# Designing a minibinder around a phenylalanine on an EthD domain

A phenylalanine sits at the end of a helix on our target, just past an aspartate and a glutamate, a greasy ring in a highly charged neighborhood. The target is an EthD domain-containing protein from Sphingomonadales, and the binder is a helical miniprotein of 67 residues.

Target sequence: MIKHVGLLKRNPKLTHAEFRDHYERVHAKIGEKYLKGRATKYLRRYLTPLVDETYGVEGDHGFDIIMELWFENEEIYHDTLRHITTPEASAEIIADEEFLFDRSANRFFTVDETESDLGSPGAG

Starting binder: MSLEEKREEFREKMERALELAEEISESLADSAERYIDYFYEGGPPEEFIDLPTEFFERYIELLEELQ

Predicted complex (target, then binder):
């Protein structure tokens, strides 16, 4: 499983409510057009900051959302990236990204993850 | 610029973007229509703000580069 992760910052001209409403009703729908049949998941994880002193980090978290795209393998992942960066696809995606985000603050990653076996909660 | 003038500018940009998108592809036209619907039927108040006009101005620029 390939996981493409974006840490994304809202356009400061939008409130958090406006950002979420537009993302879900417009941007995500444009994204679905290019991701359907390709990504196995398209997730928007809107963040609620926790009290910084408990977690040892002060101030601005820098991001408003964790966006995730999941792909079964690298071939589908790279093909999808090519599909969404064609001139035609880019025209509508870029226009909407400039409305929705502070694009200079956005950061993108793939992840290398490992998992512990913790058993089932509440089970004996 | 007056609110009436801002509304006219928005309409001009919106109509131009839709016209360009329709000449290029149904896919781009659908996206332009979705943004239009958002501002008139399902989105923020009907009053114009500069931000939707800026969106269509940018979209026009990008669509023109496809020509």
């Amino acid at each position: 499983m390939i996981k493409h992760v974006g840490l994304l910052k809202r356009n400061p001209k939008l409130t958090h409510a406006e950002f979420r409403d537009h993302y879900e009703r417009v941007h995500a729908k444009i994204g679905e057009k290019y991701l359907k049949g390709r990504a196995t998941k398209y997730l928007r994880r809107y963040l609620t900051p926790l009290v910084d002193e408990t977690y040892g980090v002060e101030g601005d978290h820098g991001f408003d959302i964790i966006m995730e795209l999941w792909f079964e393998n690298e071939e589908i992942y790279h093909d999808t990236l090519r599909h969404i960066t064609t001139p035609e696809a880019s025209a509508e995606i870029i226009a909407d990204e400039e409305f929705l985000f502070d694009r200079s603050a956005n950061r993108f990653f793939t992840v290398d993850e490992t998992e512990s076996d913790l058993g089932s909660p509440g089970a004996g | 610029m007056s609110l009436e003038e801002k509304r006219e500018e928005f309409r001009e940009k919106m109509e131009r973007a839709l016209e360009l998108a329709e000449e290029i592809s149904e896919s781009l036209a659908d996206s332009a229509e979705r943004y239009i619907d958002y501002f008139y039927e399902g989105g923020p108040p009907e009053e114009f703000i500069d931000l939707p006009t800026e969106f269509f101005e940018r979209y026009i620029e990008l669509l023109e580069e496809l020509q």

That ring is Phe99. The binder's third helix lies along the target helix running from Pro87 to Phe99 and reaches a loop bearing Lys13 and Leu14. Its second helix meets the target helix carrying His22, Val26 and Lys33.

All structures and binding changes here are computed predictions, not experimental observations. Each variant makes a pair of edits to the current lead, initially the starting binder, and the edits carry forward only if the variant takes its place.

## The two binder helices

The Y38H and R58N variant is predicted to bind much less strongly than the starting design. No reliable bound structure emerges, so only the old contacts offer clues. Binder Tyr38 rests against target His22, Arg25 and Val26 and hydrogen-bonds to Asp21 and the His22 backbone, while binder Arg58 forms a salt bridge with target Glu98. Both replacements are shorter and may fail to reach those partners.

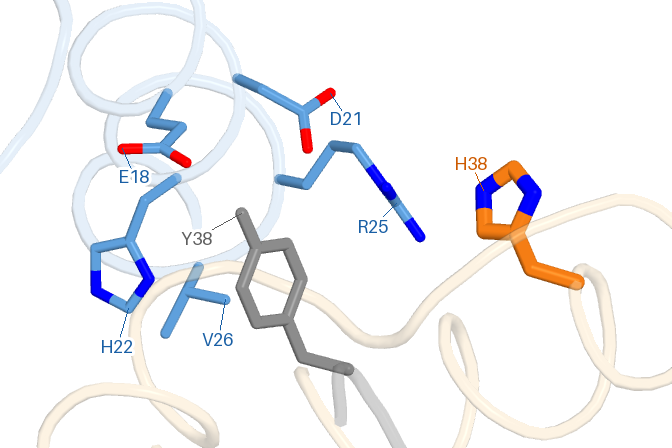
Y38H laid onto the earlier pose near Asp21, His22, Arg25 and Val26, with the old side chain gray, the new one orange and target residues blue. These views use one predicted model apiece and draw its polar contacts as dashes; the text follows the consensus of the predictions, so the two can differ.

For the R34L and P52A variant, predicted binding improves greatly, and it becomes the current lead. Binder Arg34 lay against target Val26 and Lys29; leucine keeps only Lys29, but removes a positive charge beside that lysine. Binder position 52 just grazes target Phe99 either way, though alanine may suit the helix better. Binder Tyr35 gains a hydrogen bond to target Glu92 while Tyr38 loses its own hydrogen bonds. Either edit could drive the gain.

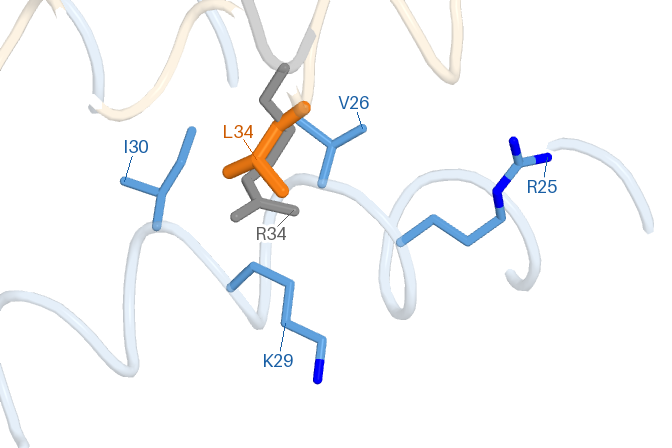
R34L beside target Arg25, Val26, Lys29 and Ile30.

As a variant of the current lead, L28A with L62G is predicted to be a weaker binder. Binder Leu28 covered target Glu88 and Glu92, and Leu62 covered Ala91, Ile94 and Ala95. Their small replacements hardly reach the target, and binder Arg58 loses its salt bridge. Lost packing is a likely cause, and glycine may also loosen the helix.

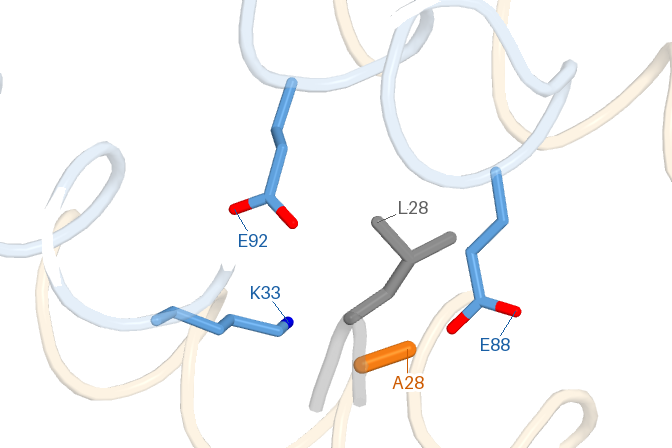
L28A near target Lys33, Glu88 and Glu92.

## The surface around target Val26 and Ile30

According to the prediction, Y35Q and G42I make the binder worse at holding the target. Binder Tyr35 spans target Val26 and Ile30 while hydrogen-bonding to Glu92. Glutamine keeps Val26 and bonds to Asp96, but leaves Ile30. Binder Ile42 only brushes target Asp21, where glycine had no stable contact, probably a poor trade for the ring's nonpolar surface.

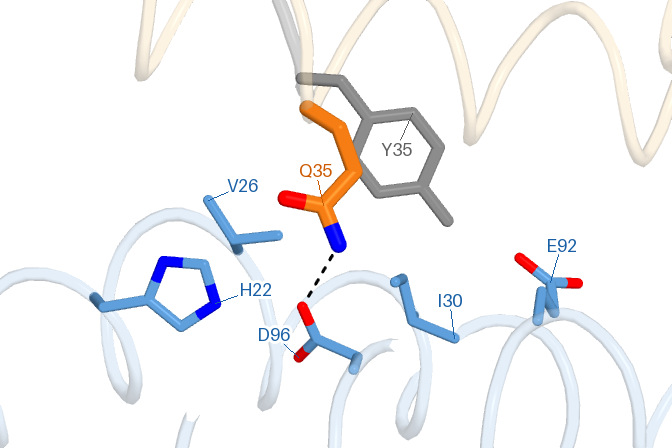
Y35Q among target His22, Val26, Ile30, Glu92 and Asp96.

The Y35D and F39L variant is expected to lose a great deal of affinity. The model cannot place it confidently. Aspartate would bring a negative charge to the target's nonpolar Val26 and Ile30, close to acidic Glu92. Leucine, meanwhile, replaces the binder ring that lay against target His22 and Phe99.

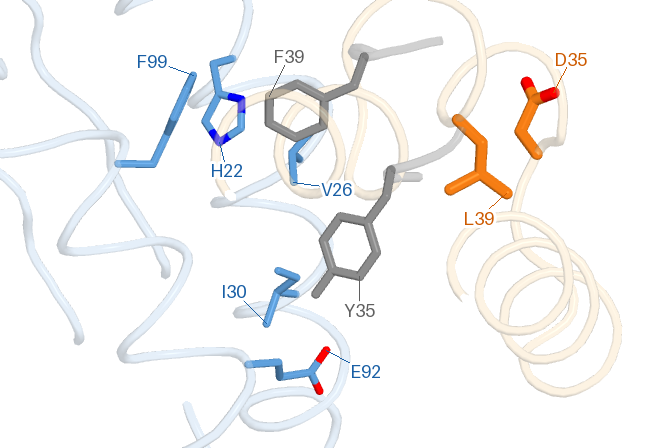
Y35D and F39L laid onto the earlier pose, with target His22, Val26, Ile30, Glu92 and Phe99.

Following Y35V and L66R, the modelled complex shows severely impaired binding. Its geometry is uncertain. Valine is nonpolar but lacks the reach and hydroxyl of binder Tyr35, and arginine puts a charge where binder Leu66 covered target Pro87 and Glu88. Either change could be responsible.

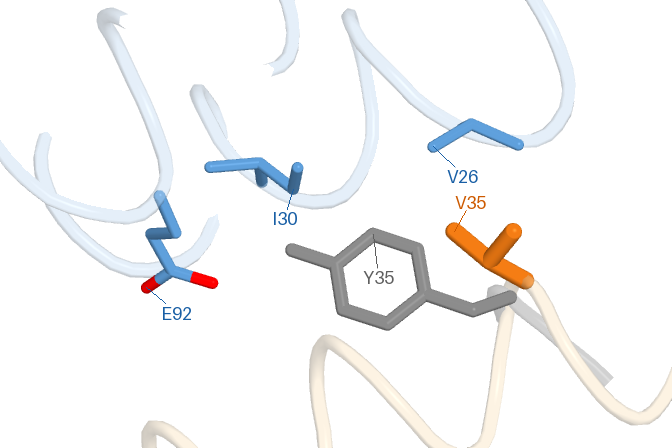
Y35V laid onto the earlier pose beside target Val26, Ile30 and Glu92.

## From target Lys33 to the Lys13 loop

With S31P and L51E, the binder is predicted to bind far less strongly than the current lead. No dependable pose is found. Binder Ser31 hydrogen-bonds to target Lys33 and Glu92; proline cannot do that with its side chain and tends to disrupt helices. Glutamate puts a charge where binder Leu51 nestles against target Lys13, Leu14 and Phe99.

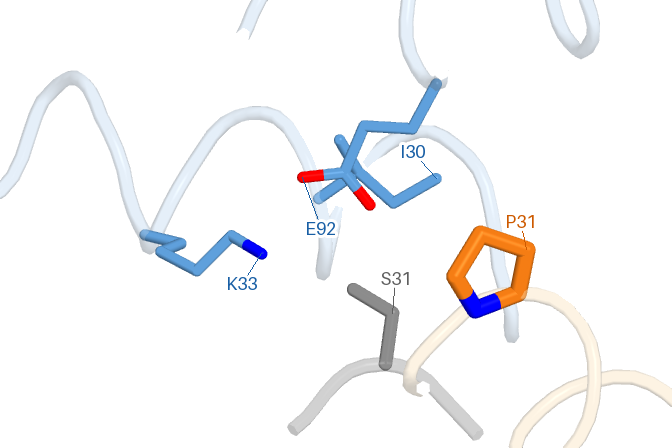
S31P laid onto the earlier pose near target Ile30, Lys33 and Glu92.

For S27W with L51I, computed binding deteriorates sharply. The arrangement of the complex is unresolved. Binder Ser27 bonds to target Lys33 through its backbone, and tryptophan may be too bulky to allow that approach. Isoleucine keeps binder position 51 nonpolar, but branches closer to the backbone and may fit differently against target Leu14 and Phe99.

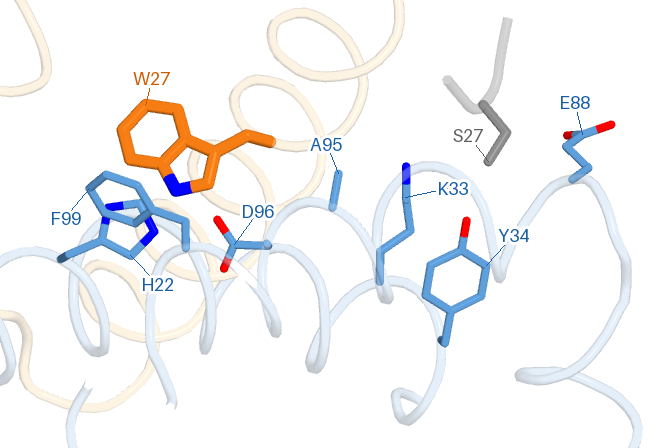
S27W laid onto the earlier pose, with target residues including Lys33, Tyr34 and Glu88.

The L28I and E54D variant is a weaker binder in the prediction. Binder Ile28 retains leucine's contacts with target Glu88 and Glu92. Asp54, one carbon shorter than the binder's glutamate, loses the salt bridge to target Lys13. That is the clearest local change, although the edits are not tested apart.

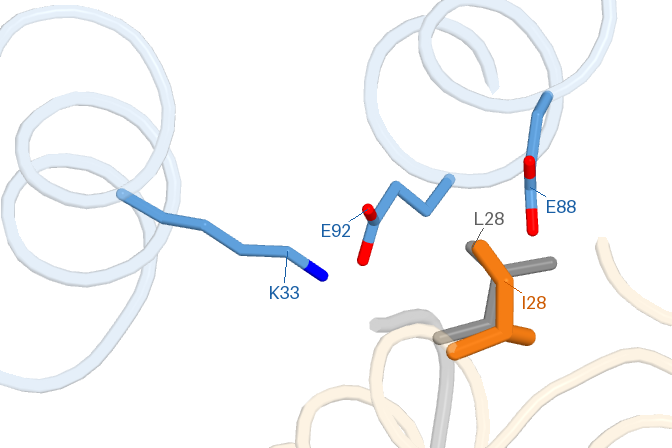
L28I beside target Lys33, Glu88 and Glu92.

## Target Ala95, Phe99 and their neighbors

The model has L51I and Y59F making the binder much worse at holding the target. Binder Ile51 still touches target Lys13 and Phe99 but misses Leu14. Binder Phe59, lacking tyrosine's hydroxyl, keeps target Glu92 and Ala95 but leaves Ala91. These modest changes do not fully explain so large a drop, though they suggest that exact shape matters.

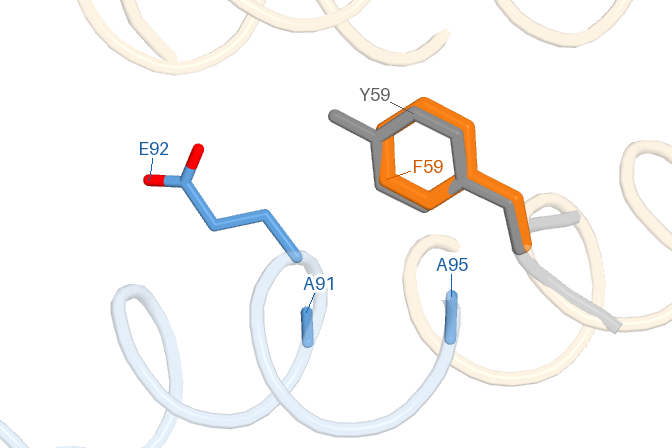
Y59F against target Ala91, Glu92 and Ala95.

The F39M and L51D variant is predicted to lose much of its affinity. Binder Met39 makes no lasting contact where the ring met target His22 and Phe99. Binder Asp51 gains a salt bridge to target Lys13 but abandons Leu14 and Phe99. The new charge pair apparently cannot repay the lost nonpolar packing.

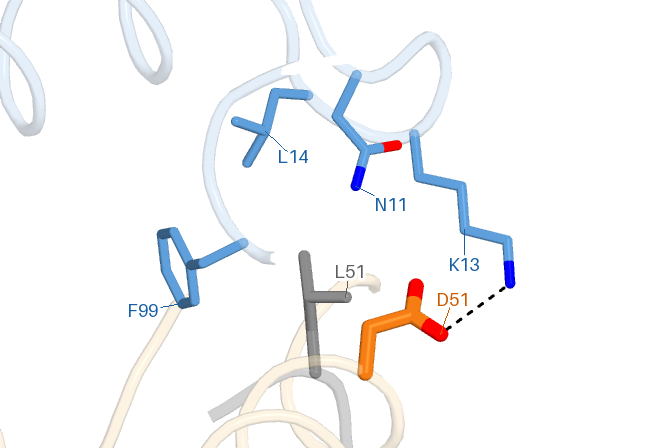
L51D near target Asn11, Lys13, Leu14 and Phe99.

After Y35M and Y59F, predicted binding is heavily impaired. There is no trustworthy structure to inspect. Both edits remove a hydroxyl, including the one linking binder Tyr35 to target Glu92, and flexible methionine may cover Val26 and Ile30 less well than a ring. Y59F has already appeared in a poor variant, so methionine cannot take the blame alone.

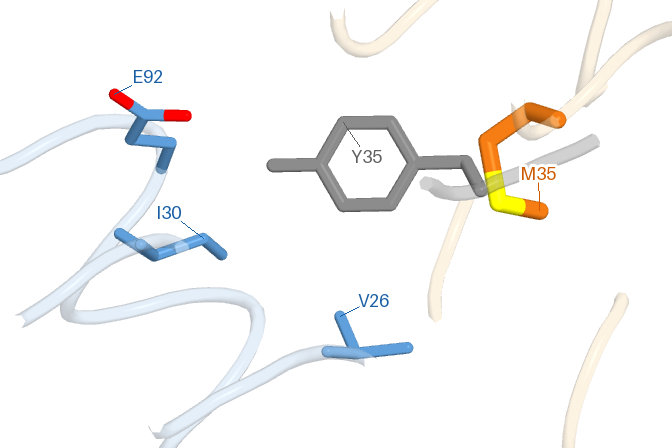
Y35M laid onto the earlier pose beside target Val26, Ile30 and Glu92.

## The binder loop and its flanking helices

The Y38M and F48Y variant is predicted to bind about as strongly as the current lead, which stays in place. Binder Met38 preserves packing against target His22, Arg25 and Val26 while giving up Asp21 and Phe99. In the binder loop, Tyr48 keeps target Glu18 and Phe99 and adds Leu14. Both edits may be tolerated, or a gain may offset a loss.

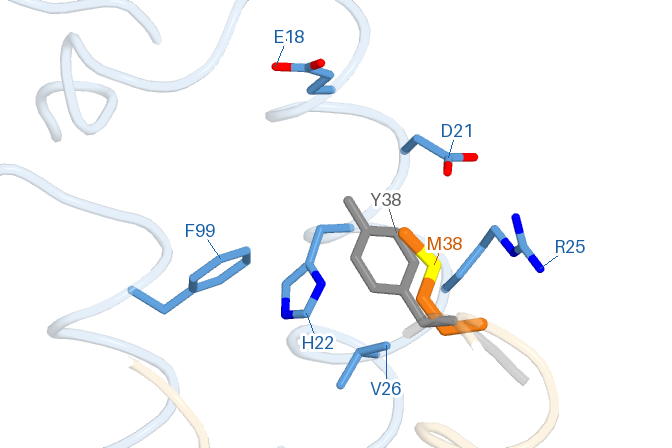
Y38M among target Asp21, His22, Arg25, Val26 and Phe99.

For F39Q with L62W, modelled binding deteriorates badly. The binder has no convincing placement. Glutamine makes binder position 39 polar beside target His22 and Phe99. Tryptophan may be too large for the space binder Leu62 fills against target Ala91, Ile94 and Ala95.

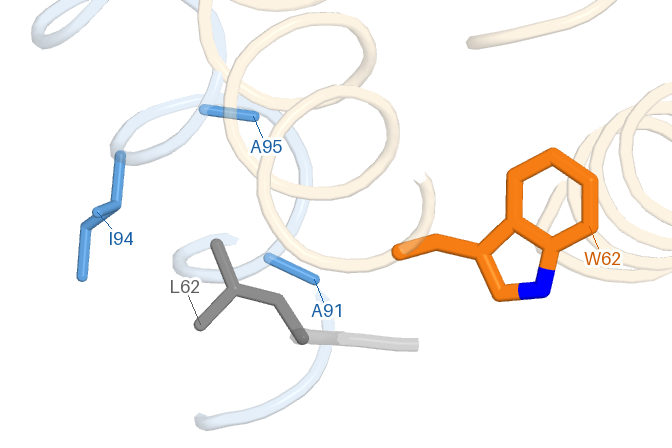
L62W laid onto the earlier pose against target Ala91, Ile94 and Ala95.

F48I with F55A is predicted to be a stronger binder, and becomes the current lead. Binder Ile48 keeps target Glu18 and Phe99 and adds Leu14. Binder Ala55 stays against target Phe99 but gives up Ala95 and Asp96. Elsewhere in the binder, Leu51 reaches target Asn11, and Tyr35 switches its hydrogen bond from Glu92 to Asp96. Removing bulky rings may let the surfaces settle together, though neither edit can be credited alone.

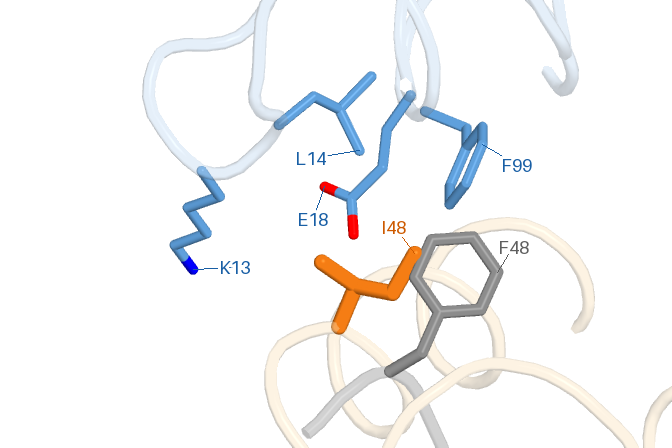
F48I near target Lys13, Leu14, Glu18 and Phe99.

## Along the binder's third helix

According to the prediction, L28M and L51S leave the binder far worse at holding the target. Binder Met28 preserves the contacts with target Glu88 and Glu92. Binder Ser51 hydrogen-bonds to target Lys13 but loses leucine's packing with Asn11, Leu14 and Phe99. As with aspartate here, a polar link seems a poor substitute for filling the space.

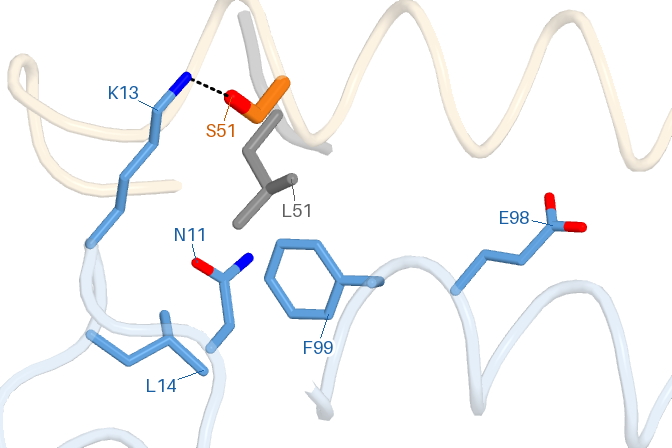
L51S beside target Asn11, Lys13, Leu14 and Phe99.

The L62F and L63A variant is expected to suffer a large loss of affinity. Its bound position is unclear. Binder Leu62 now rests on target Ala91 and Ile94, where a rigid ring may fit badly. Binder Leu63 only skims target Ala91, so trimming it could matter more to the binder's own fold.

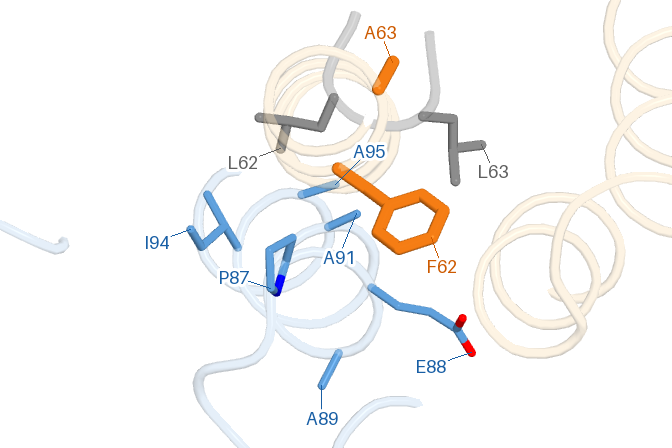
L62F and L63A laid onto the earlier pose near target Pro87, Ala91, Ile94 and Ala95.

Following A55R and R58Y, predicted binding is essentially unchanged, and the edits are not kept. Binder Arg55 retains alanine's contact with target Phe99 and adds a salt bridge to Asp96. Binder Tyr58 trades the salt bridge to target Glu98 for packing along Ile94, Ala95 and Glu98. With Tyr35 also losing its bond to the target's Asp96, gains and losses may cancel.

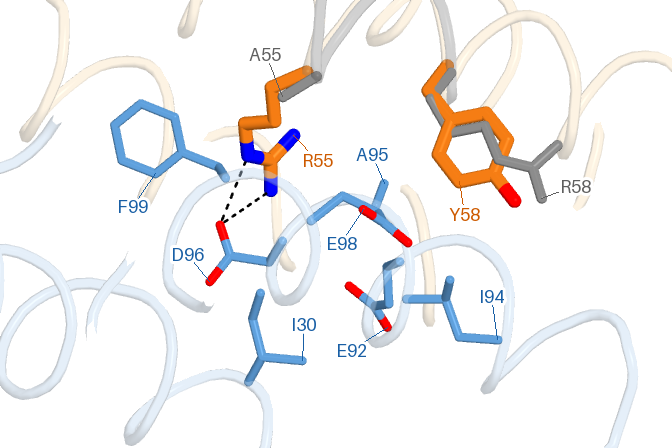
A55R and R58Y beside target Ile94, Ala95, Asp96, Glu98 and Phe99.

The I24M and Y59M variant is predicted to bind far less strongly than the current lead. No credible complex emerges. Binder Ile24 hardly meets target Glu88, whereas Tyr59 lies across Ala91, Glu92 and Ala95. Losing that tyrosine is the more obvious suspect, though position 24 could affect the fold.

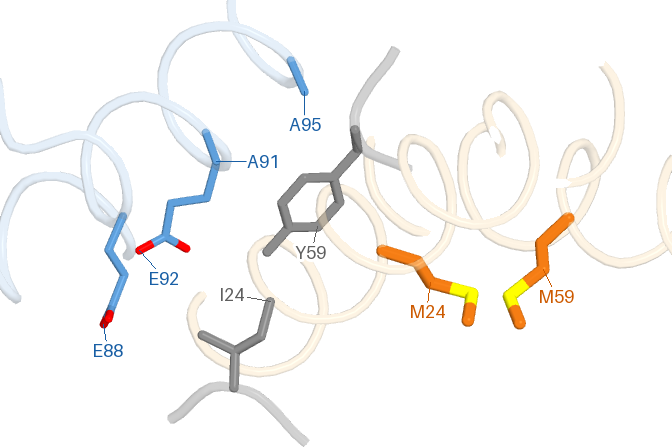
Y59M and I24M laid onto the earlier pose near target Glu88, Ala91, Glu92 and Ala95.

## What this target wants

The best design overall carries R34L, P52A, F48I and F55A. It is predicted to bind far better than the starting binder, with a confidently modelled interface.

Final binder: MSLEEKREEFREKMERALELAEEISESLADSAELYIDYFYEGGPPEEIIDLATEAFERYIELLEELQ

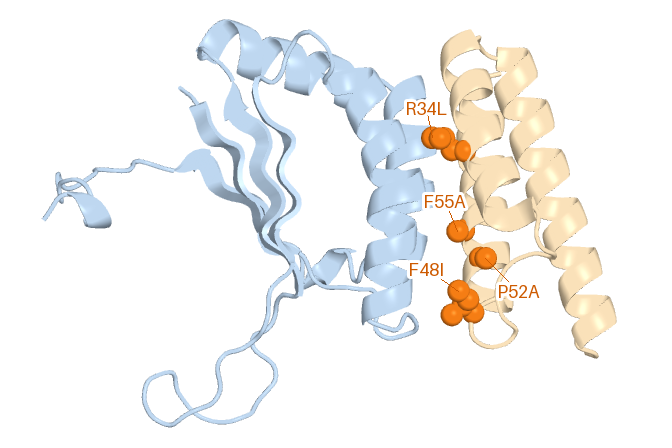
The final complex, with the target pale blue, the binder pale orange and side chains that differ from the start shown as orange spheres.

The predictions favor well-fitted nonpolar packing around target Leu14 and Phe99, supplied by binder Leu51 and Ile48, with alanines at 52 and 55. They also favor binder Tyr35, covering target Val26 and Ile30 while reaching an acidic group, and Tyr59 over target Ala91, Glu92 and Ala95. Every variant replacing Leu51 or either of those tyrosines fares worse, as does every one replacing binder Phe39, Leu28 or Leu62. Because the edits come in pairs, each preference remains an inference.

Around this core, the favored binder has Leu34 beside target Lys29, small serines at 27 and 31 bonding to Lys33, and Leu66 over Pro87. There is some latitude: Met38 with Tyr48, and Arg55 with Tyr58, each match the predicted binding of the lead they modify.

The predictions argue against polar or branched substitutes for binder Leu51, glycine or large rings at 62, proline at 31, bulk at 27 and shortening Glu54. On this charged surface, they suggest that a new salt bridge or hydrogen bond is not worth uncovering the target's nonpolar patches.